# Interface edits in a nanobody against a Sphingobacteriaceae plasmid stabilization protein

The target was a plasmid stabilization system protein from Sphingobacteriaceae, or possibly one domain of it.

Target sequence: MSHPISVSKTALETFETIRNQIRERLGKKAVEDFERNTIKILTLIQQSPYMYKETELNPNIRKGLIKKVSSVFYEIKSDRIEVLFFWDNRQEPML

Its site combined helical surface with neighbouring strands and loops. The binder was a 122-residue nanobody (VHH).

Starting design: QVQLQESGGGLVQAGGSLRLSCAASGNTFSILVMGWYRQAPGKEREFVAGINVLGIADYADSVKGRFTISRDNAKNTVYLQMNSLKPEDTAVYYCAVGPGATIRSRSDVDYWGQGTQVTVSS

A model of the two together, with the target as the first chain:
Amino acid sequence: MSHPISVSKTALETFETIRNQIRERLGKKAVEDFERNTIKILTLIQQSPYMYKETELNPNIRKGLIKKVSSVFYEIKSDRIEVLFFWDNRQEPML
Amino acid sequence: QVQLQESGGGLVQAGGSLRLSCAASGNTFSILVMGWYRQAPGKEREFVAGINVLGIADYADSVKGRFTISRDNAKNTVYLQMNSLKPEDTAVYYCAVGPGATIRSRSDVDYWGQGTQVTVSS
Repeated sequence: MSHPISVSKTALETFETIRNQIRERLGKKAVEDFERNTIKILTLIQQSPYMYKETELNPNIRKGLIKKVSSVFYEIKSDRIEVLFFWDNRQEPML
Repeated sequence: QVQLQESGGGLVQAGGSLRLSCAASGNTFSILVMGWYRQAPGKEREFVAGINVLGIADYADSVKGRFTISRDNAKNTVYLQMNSLKPEDTAVYYCAVGPGATIRSRSDVDYWGQGTQVTVSS
């Protein structure tokens, strides 16, 4: 069963924060790569929503990986897949 | 099946503006990128602009700074605001949607609209 992807306000804000950090450290090409890889992961999640494991602290939230750079946290709802937030893996351990 | 309904085309004087809309309906699973192509007489269909669910916009060089793409994810609708129109912008404009990172290649497009005519007179 395939549901549309919805991107929360928090997800947009955290995505933008990570994108700006990448731009500052690594420049425009790295930003373009990050953007492309993120959409690839969202496409995979839409095709196979259960492929990533539930997080230990919240069984409704799943964590996908965008290369080794960042993670996307999402929830499978009855009518959609909701992207909750993005996280920069190089700063702290994730949940 | 996805249905794409375009509107907003027409005749406009050079320097003028038009706003195109395209609403997607039906089985809209996996529409992650939406946008526009155009085809002028005697030319190949070319990419104009695209925007993904994260709000990241991409423009052909020929329209950058004059055209603005936006989308309403809840309505599966994409908009193209066309300002400072030139006779060279005259074409049939096609709504295009796809499941991937971009629609810059025609092979990335899953569904096409029927097209709406934009005519810019000098």

The site included the target's helical Leu12, Phe15, Arg19, Glu35, Thr38, Ile39, Leu42, Thr43 and Gln46, strand residues Ile5, Ser6, Val7 and Phe86, and loop residues Pro4 and Arg80. Initially, binder Leu32 in CDR1 lay against target Ile5. In CDR2, Val53 met target Val7, Leu54 met target Phe15 and Phe86, and Ile56 met target Phe15 and Glu35. Ala101 in CDR3 rested on target Ile39.

All structures and outcomes were computational predictions, not measurements. Each round edited the best binder so far, called the working design, and was compared with it. Numbering is sequential along each chain and follows no antibody scheme.

## Round 1

With Ile56→Arg/Gly100→Lys/Ala101→Met introduced, predicted affinity fell sharply. The edits replaced two small or aliphatic contact residues and added two positive charges. The variant could not be placed reliably on the target, and no single edit could be blamed.

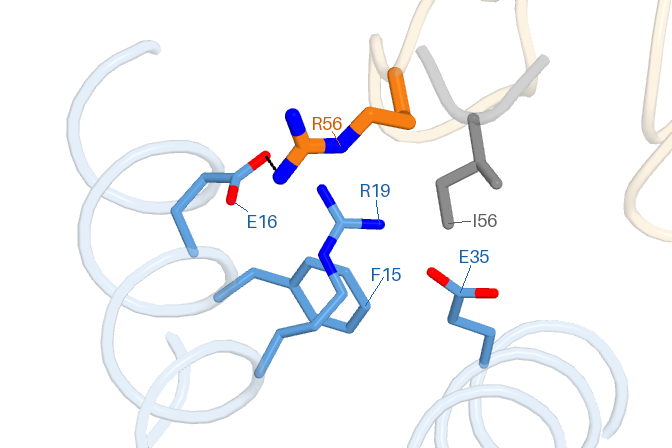
Ile56→Arg near target Phe15, Arg19 and Glu35, with the old side chain gray, the new one orange and target residues blue. Only one of the repeated predictions is pictured each time, with dashes for its possible hydrogen bonds; the text counts only contacts that most of the models share.

## Round 2

Ser30→Gly/Leu54→Glu was a large predicted regression from the working design. Ser30 in CDR1 had no stable contact, whereas binder Leu54 lay against two target phenylalanines. A carboxylate would plausibly suit that nonpolar setting poorly, although no dependable complex emerged to show it.

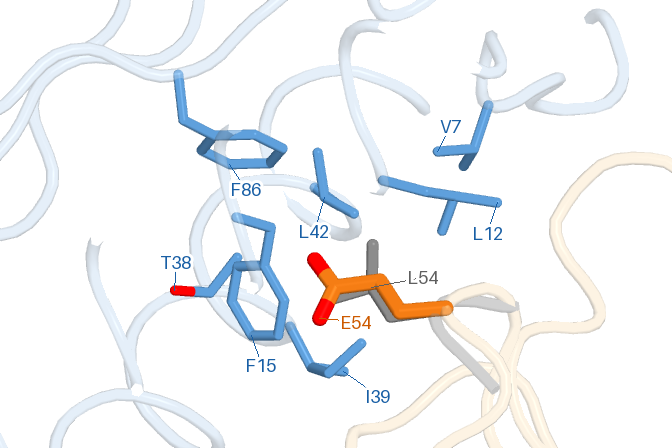
Leu54→Glu, overlaid on the earlier pose, near target Phe15 and Phe86.

## Round 3

Per the model, Ile56→Glu/Gly100→Asn probably impaired recognition severely. The binding orientation became uncertain. Glutamate at binder position 56 may have both weakened packing against target Phe15 and repelled target Glu35, but the CDR3 edit could also have contributed.

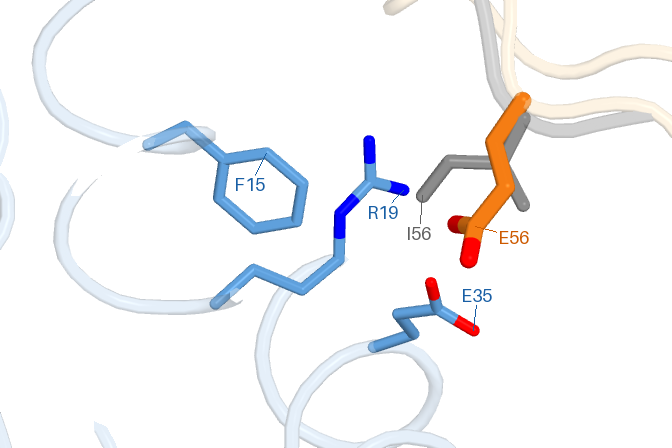
Ile56→Glu, overlaid on the earlier pose, near target Phe15, Arg19 and Glu35.

## Round 4

In the calculations, Ile56→Tyr/Pro99→Ser appeared to compromise binding. Pro99 in CDR3 had no persistent contact to lose. Tyrosine is bulkier and more polar than isoleucine and may have fitted less well beside target Phe15, though the new contacts could not be established.

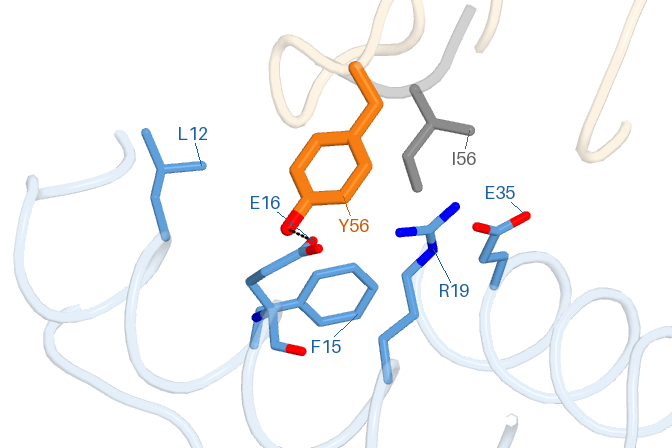
Ile56→Tyr near target Leu12, Phe15, Arg19 and Glu35.

## Round 5

Introducing Ile56→His gave a steep decline in predicted binding. This edit alone left the binder without a well-defined placement, suggesting that the surface at target Phe15 and Glu35 preferred a branched hydrocarbon to a polar ring.

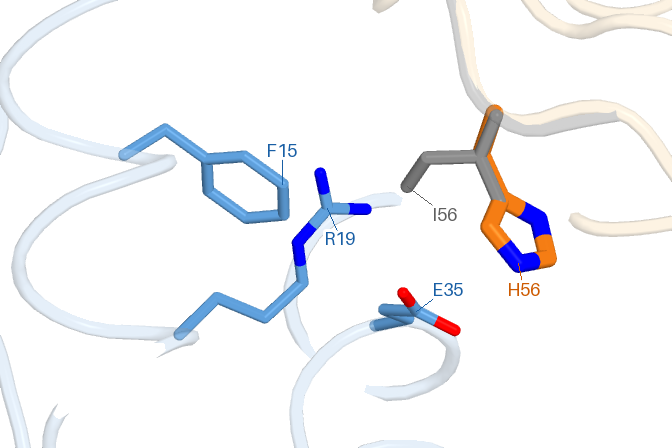
Ile56→His, overlaid on the earlier pose, near target Phe15, Arg19 and Glu35.

## Round 6

With Leu54→Met/Ile56→Glu introduced, modelled affinity dropped greatly. Both CDR2 contacts with target Phe15 were altered, and no reliable arrangement remained. Glutamate at position 56 had already accompanied a large loss, so methionine's own effect was unresolved.

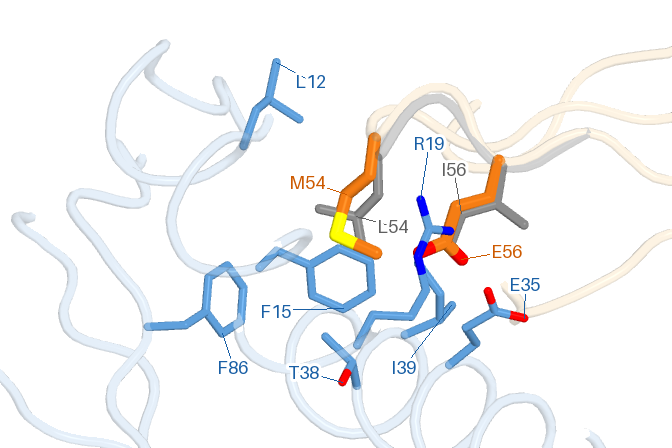
Leu54→Met/Ile56→Glu, overlaid on the earlier pose, near target Phe15, Glu35 and Phe86.

## Round 7

Pro99→Arg was a predicted improvement on the working design. The binder shifted, and this previously unengaged CDR3 position packed against target Pro4 and formed a main-chain hydrogen bond with the backbone of target Ile5. Proline restricts the backbone and lacks an amide hydrogen, so its removal may have mattered more than the added charge. The edit was carried forward.

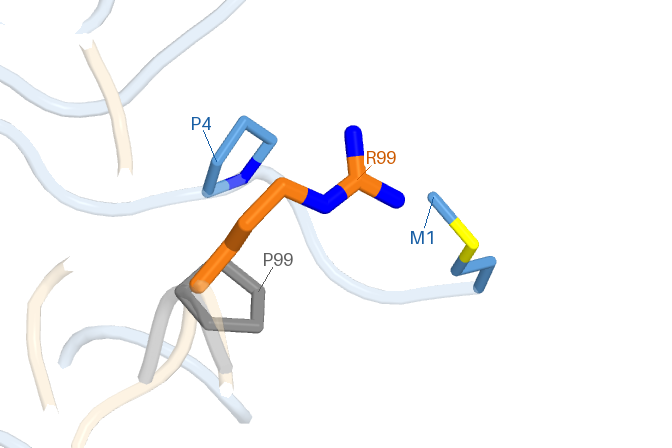
Pro99→Arg, with the old binder overlaid on the new pose, near target Met1 and Pro4.

## Round 8

Per the model, Ser30→Gly/Gly100→Arg probably enhanced recognition. Before and after, binder position 30 only grazed target Pro4 and Ile5, and position 100 only grazed target Gln46. However, binder Phe29 gained packing against target Pro4, and binder Arg99 gained a backbone hydrogen bond to target Gln46. The benefit may therefore have come indirectly, through loop adjustment. Both edits were kept.

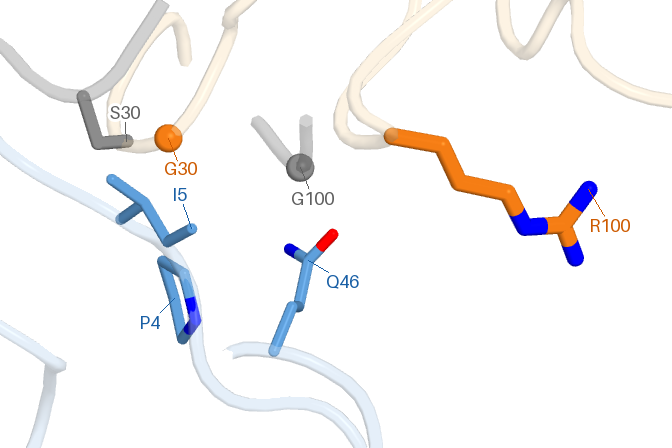
Ser30→Gly/Gly100→Arg near target Pro4, Ile5 and Gln46.

## Round 9

As computed, Phe29→Leu/Arg99→Pro/Arg100→Glu appeared to weaken binding. Phe29 in CDR1 had packed against target Pro4 and Arg80, while leucine merely brushed the latter. Proline kept the backbone hydrogen bond to target Gln46, and glutamate lightly touched target Ser2 and Gln46. Lost packing or the restored proline may have outweighed a new backbone hydrogen bond from binder Leu54 to target Arg19.

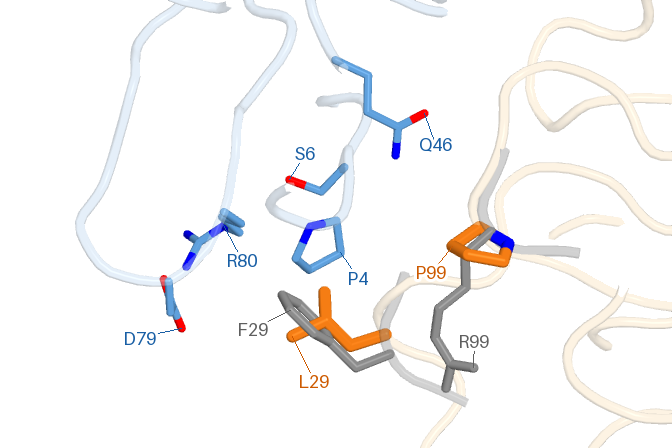
Phe29→Leu/Arg99→Pro near target Pro4, Gln46 and Arg80.

## Round 10

Introducing Asn52→Tyr produced a decline in predicted binding. This CDR2 position went from marginal contact to packing against target Ile39, and binder Phe29 gained target Ser6, but binder Ile56 lost its packing against target Thr38. The ring may have made its own contact at the expense of a more valuable neighbour.

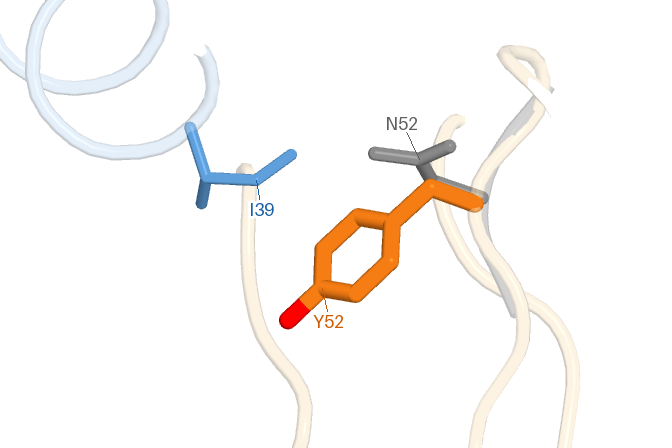
Asn52→Tyr beside target Ile39.

## Round 11

With Ile56→Gln introduced, predicted affinity fell steeply. By now the isoleucine packed against target Phe15, Glu35, Thr38 and Ile39, whereas the glutamine variant had no trustworthy placement. Because glutamine is neutral, loss of aliphatic shape seemed a better general explanation than charge for the results at this position.

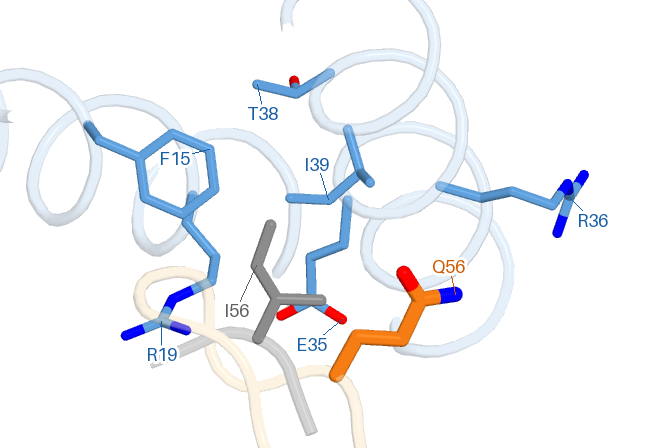
Ile56→Gln near target Phe15, Glu35, Thr38 and Ile39.

## Round 12

Phe29→Gln/Leu32→Ile/Arg99→Asp brought essentially no predicted change from the working design. Glutamine gave up target Pro4 and Arg80, isoleucine retained target Ile5, and aspartate traded the hydrogen bond to target Gln46 for packing against target Pro4 and a backbone bond with target Ile5.

Elsewhere, binder Val53 and Leu54 gained target Leu12, and binder Leu54 made a backbone hydrogen bond to target Arg19, while binder Ala101 lost target Thr43. Gains and losses may have cancelled, and position 99 apparently did not require a positive charge. The edits were not kept.

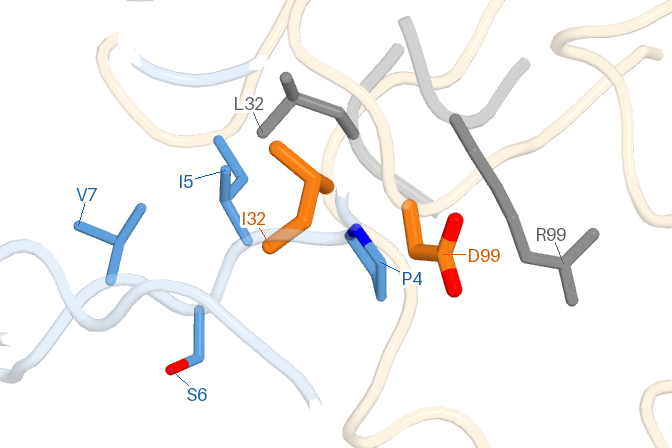
Arg99→Asp/Leu32→Ile near target Pro4, Ile5, Ser6 and Val7.

## Round 13

Per the model, Phe29→Leu/Val53→Tyr/Ile56→His probably damaged recognition severely. No reliable contacts could be assigned. Tyrosine may have crowded target Val7, where valine had packed, but histidine at position 56 had caused a large predicted loss alone and could have sufficed here.

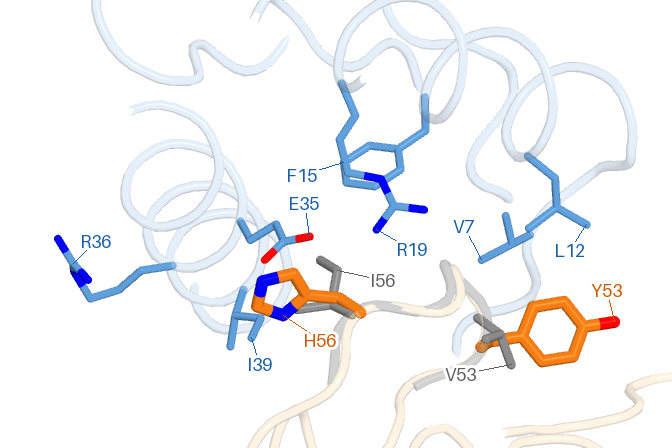
Ile56→His/Val53→Tyr, overlaid on the earlier pose, near target Val7, Phe15 and Glu35.

## Round 14

In the calculations, Leu54→Ile/Arg100→Ile appeared to compromise binding greatly. Binder position 54 kept target Phe15 but exchanged target Phe86 for Val7 and Leu12. Binder Ile100 packed against target Gln46, while binder Phe29 lost target Pro4. Isoleucine branches closer to the backbone than leucine, so shape may have mattered beyond hydrophobicity, although the edits were not separated.

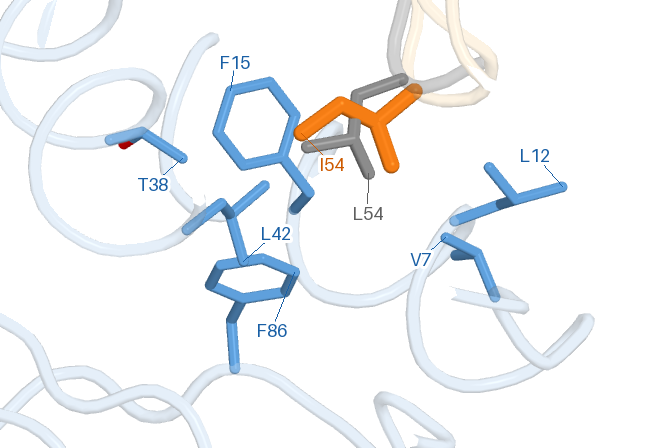
Leu54→Ile near target Val7, Leu12, Phe15 and Phe86.

## Round 15

Introducing Phe29→Leu/Asn52→Leu/Thr102→Asp gave an improvement in predicted binding. Binder Leu29 held target Pro4 but not Arg80. Binder Leu52 lightly touched target Ile39 and Leu42, and position 102 in CDR3, previously unengaged, grazed target Ile39. Binder Ile103 gained packing against target Ile39 as binder Ala101 lost target Thr43. Better nonpolar coverage of this helix was a plausible cause, though no edit could be credited alone. All three were carried forward.

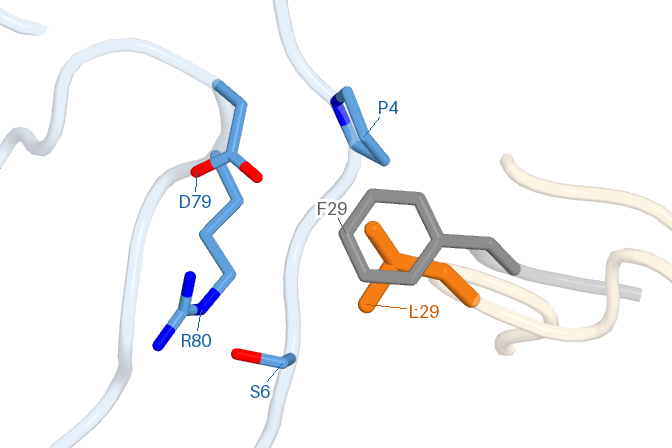
Phe29→Leu near target Pro4, Ser6, Asp79 and Arg80.

## Round 16

With Gly30→Arg/Leu54→Ile introduced, computed affinity fell. Arginine packed against target Pro4, which glycine had only grazed, and binder Ala101 gained a backbone hydrogen bond to target Gln46. Yet isoleucine again exchanged target Phe86 for Val7 and Leu12, supporting the inference that reaching this phenylalanine mattered.

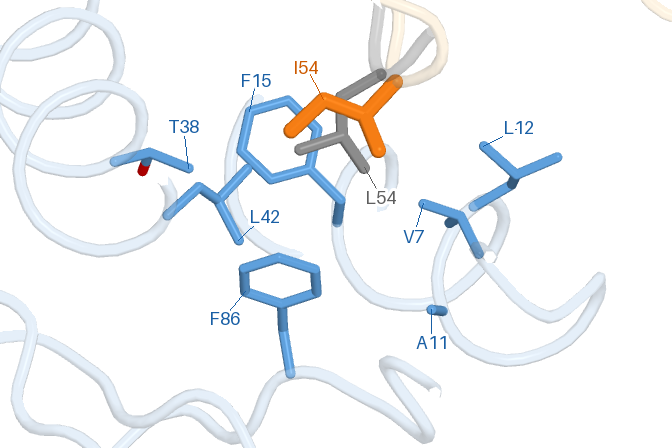
Leu54→Ile among target Val7, Ala11, Leu12, Phe15 and Phe86.

## Round 17

Leu52→Ile/Arg100→Thr was a predicted improvement on the working design. Binder position 52 stayed in light contact with target Ile39 and Leu42, as did position 100 with target Gln46, so the contacts did not explain the gain. Both edits were kept.

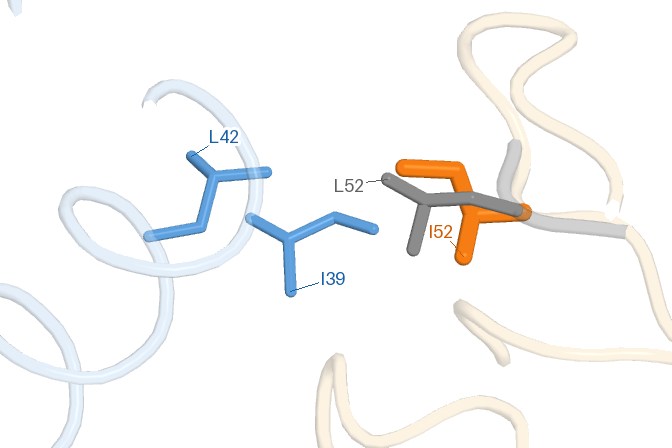
Leu52→Ile near target Ile39 and Leu42.

## Round 18

Per the model, Ile52→Trp/Arg99→Lys probably impaired recognition greatly. Lysine preserved the backbone hydrogen bond to target Gln46. Tryptophan packed against target Ile39, but binder Ile103 lost that residue and binder Ile56 lost target Thr38. As with tyrosine in round 10, a large ring seemed to displace neighbouring contacts.

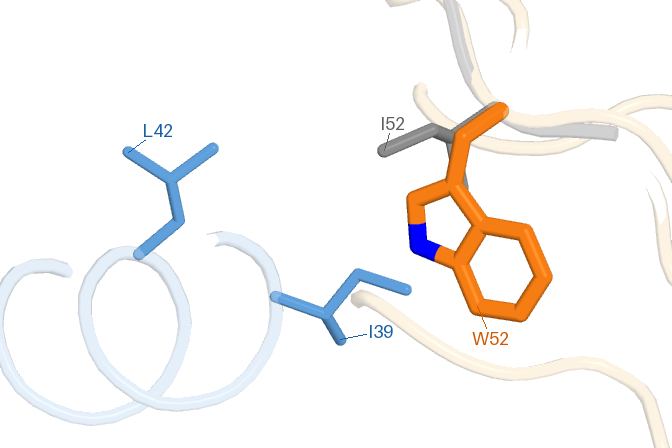
Ile52→Trp near target Ile39 and Leu42.

## The final design and the target's preferences

The best design was that of round 17, carrying Phe29→Leu/Ser30→Gly/Asn52→Ile/Pro99→Arg/Gly100→Thr/Thr102→Asp. It was predicted to bind far better than the starting design, with a confidently modelled interface.

Final design: QVQLQESGGGLVQAGGSLRLSCAASGNTLGILVMGWYRQAPGKEREFVAGIIVLGIADYADSVKGRFTISRDNAKNTVYLQMNSLKPEDTAVYYCAVGRTADIRSRSDVDYWGQGTQVTVSS

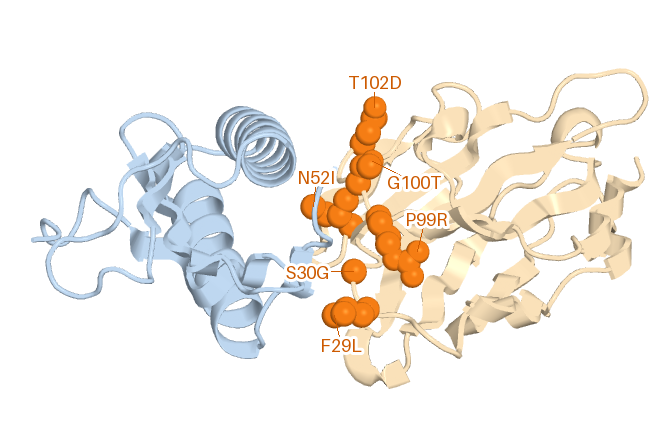
The final complex, with the target pale blue, the binder pale orange and side chains that differ from the start as orange spheres.

The predictions favored an aliphatic CDR2 core: Val53 against target Val7, Leu54 against target Phe15 and Phe86, and Ile56 against target Phe15, Glu35, Thr38 and Ile39. Binder Leu32 and Ile103 extended this nonpolar surface to target Ile5 and Ile39, respectively. Backbone hydrogen bonds joined binder Gly55 to target Arg19 and binder Arg99 to target Gln46. Arginine was preferred to proline at position 99, and leucine or isoleucine at position 52 appeared in improved designs.

The predictions disfavored every charged, polar or aromatic replacement tried for binder Ile56, as well as large rings at position 52. Every variant that replaced binder Leu54 also fared worse, though always alongside another edit. Overall, they favored preserving the exact shapes of Leu54 and Ile56 and adjusting the surrounding loops without crowding that core.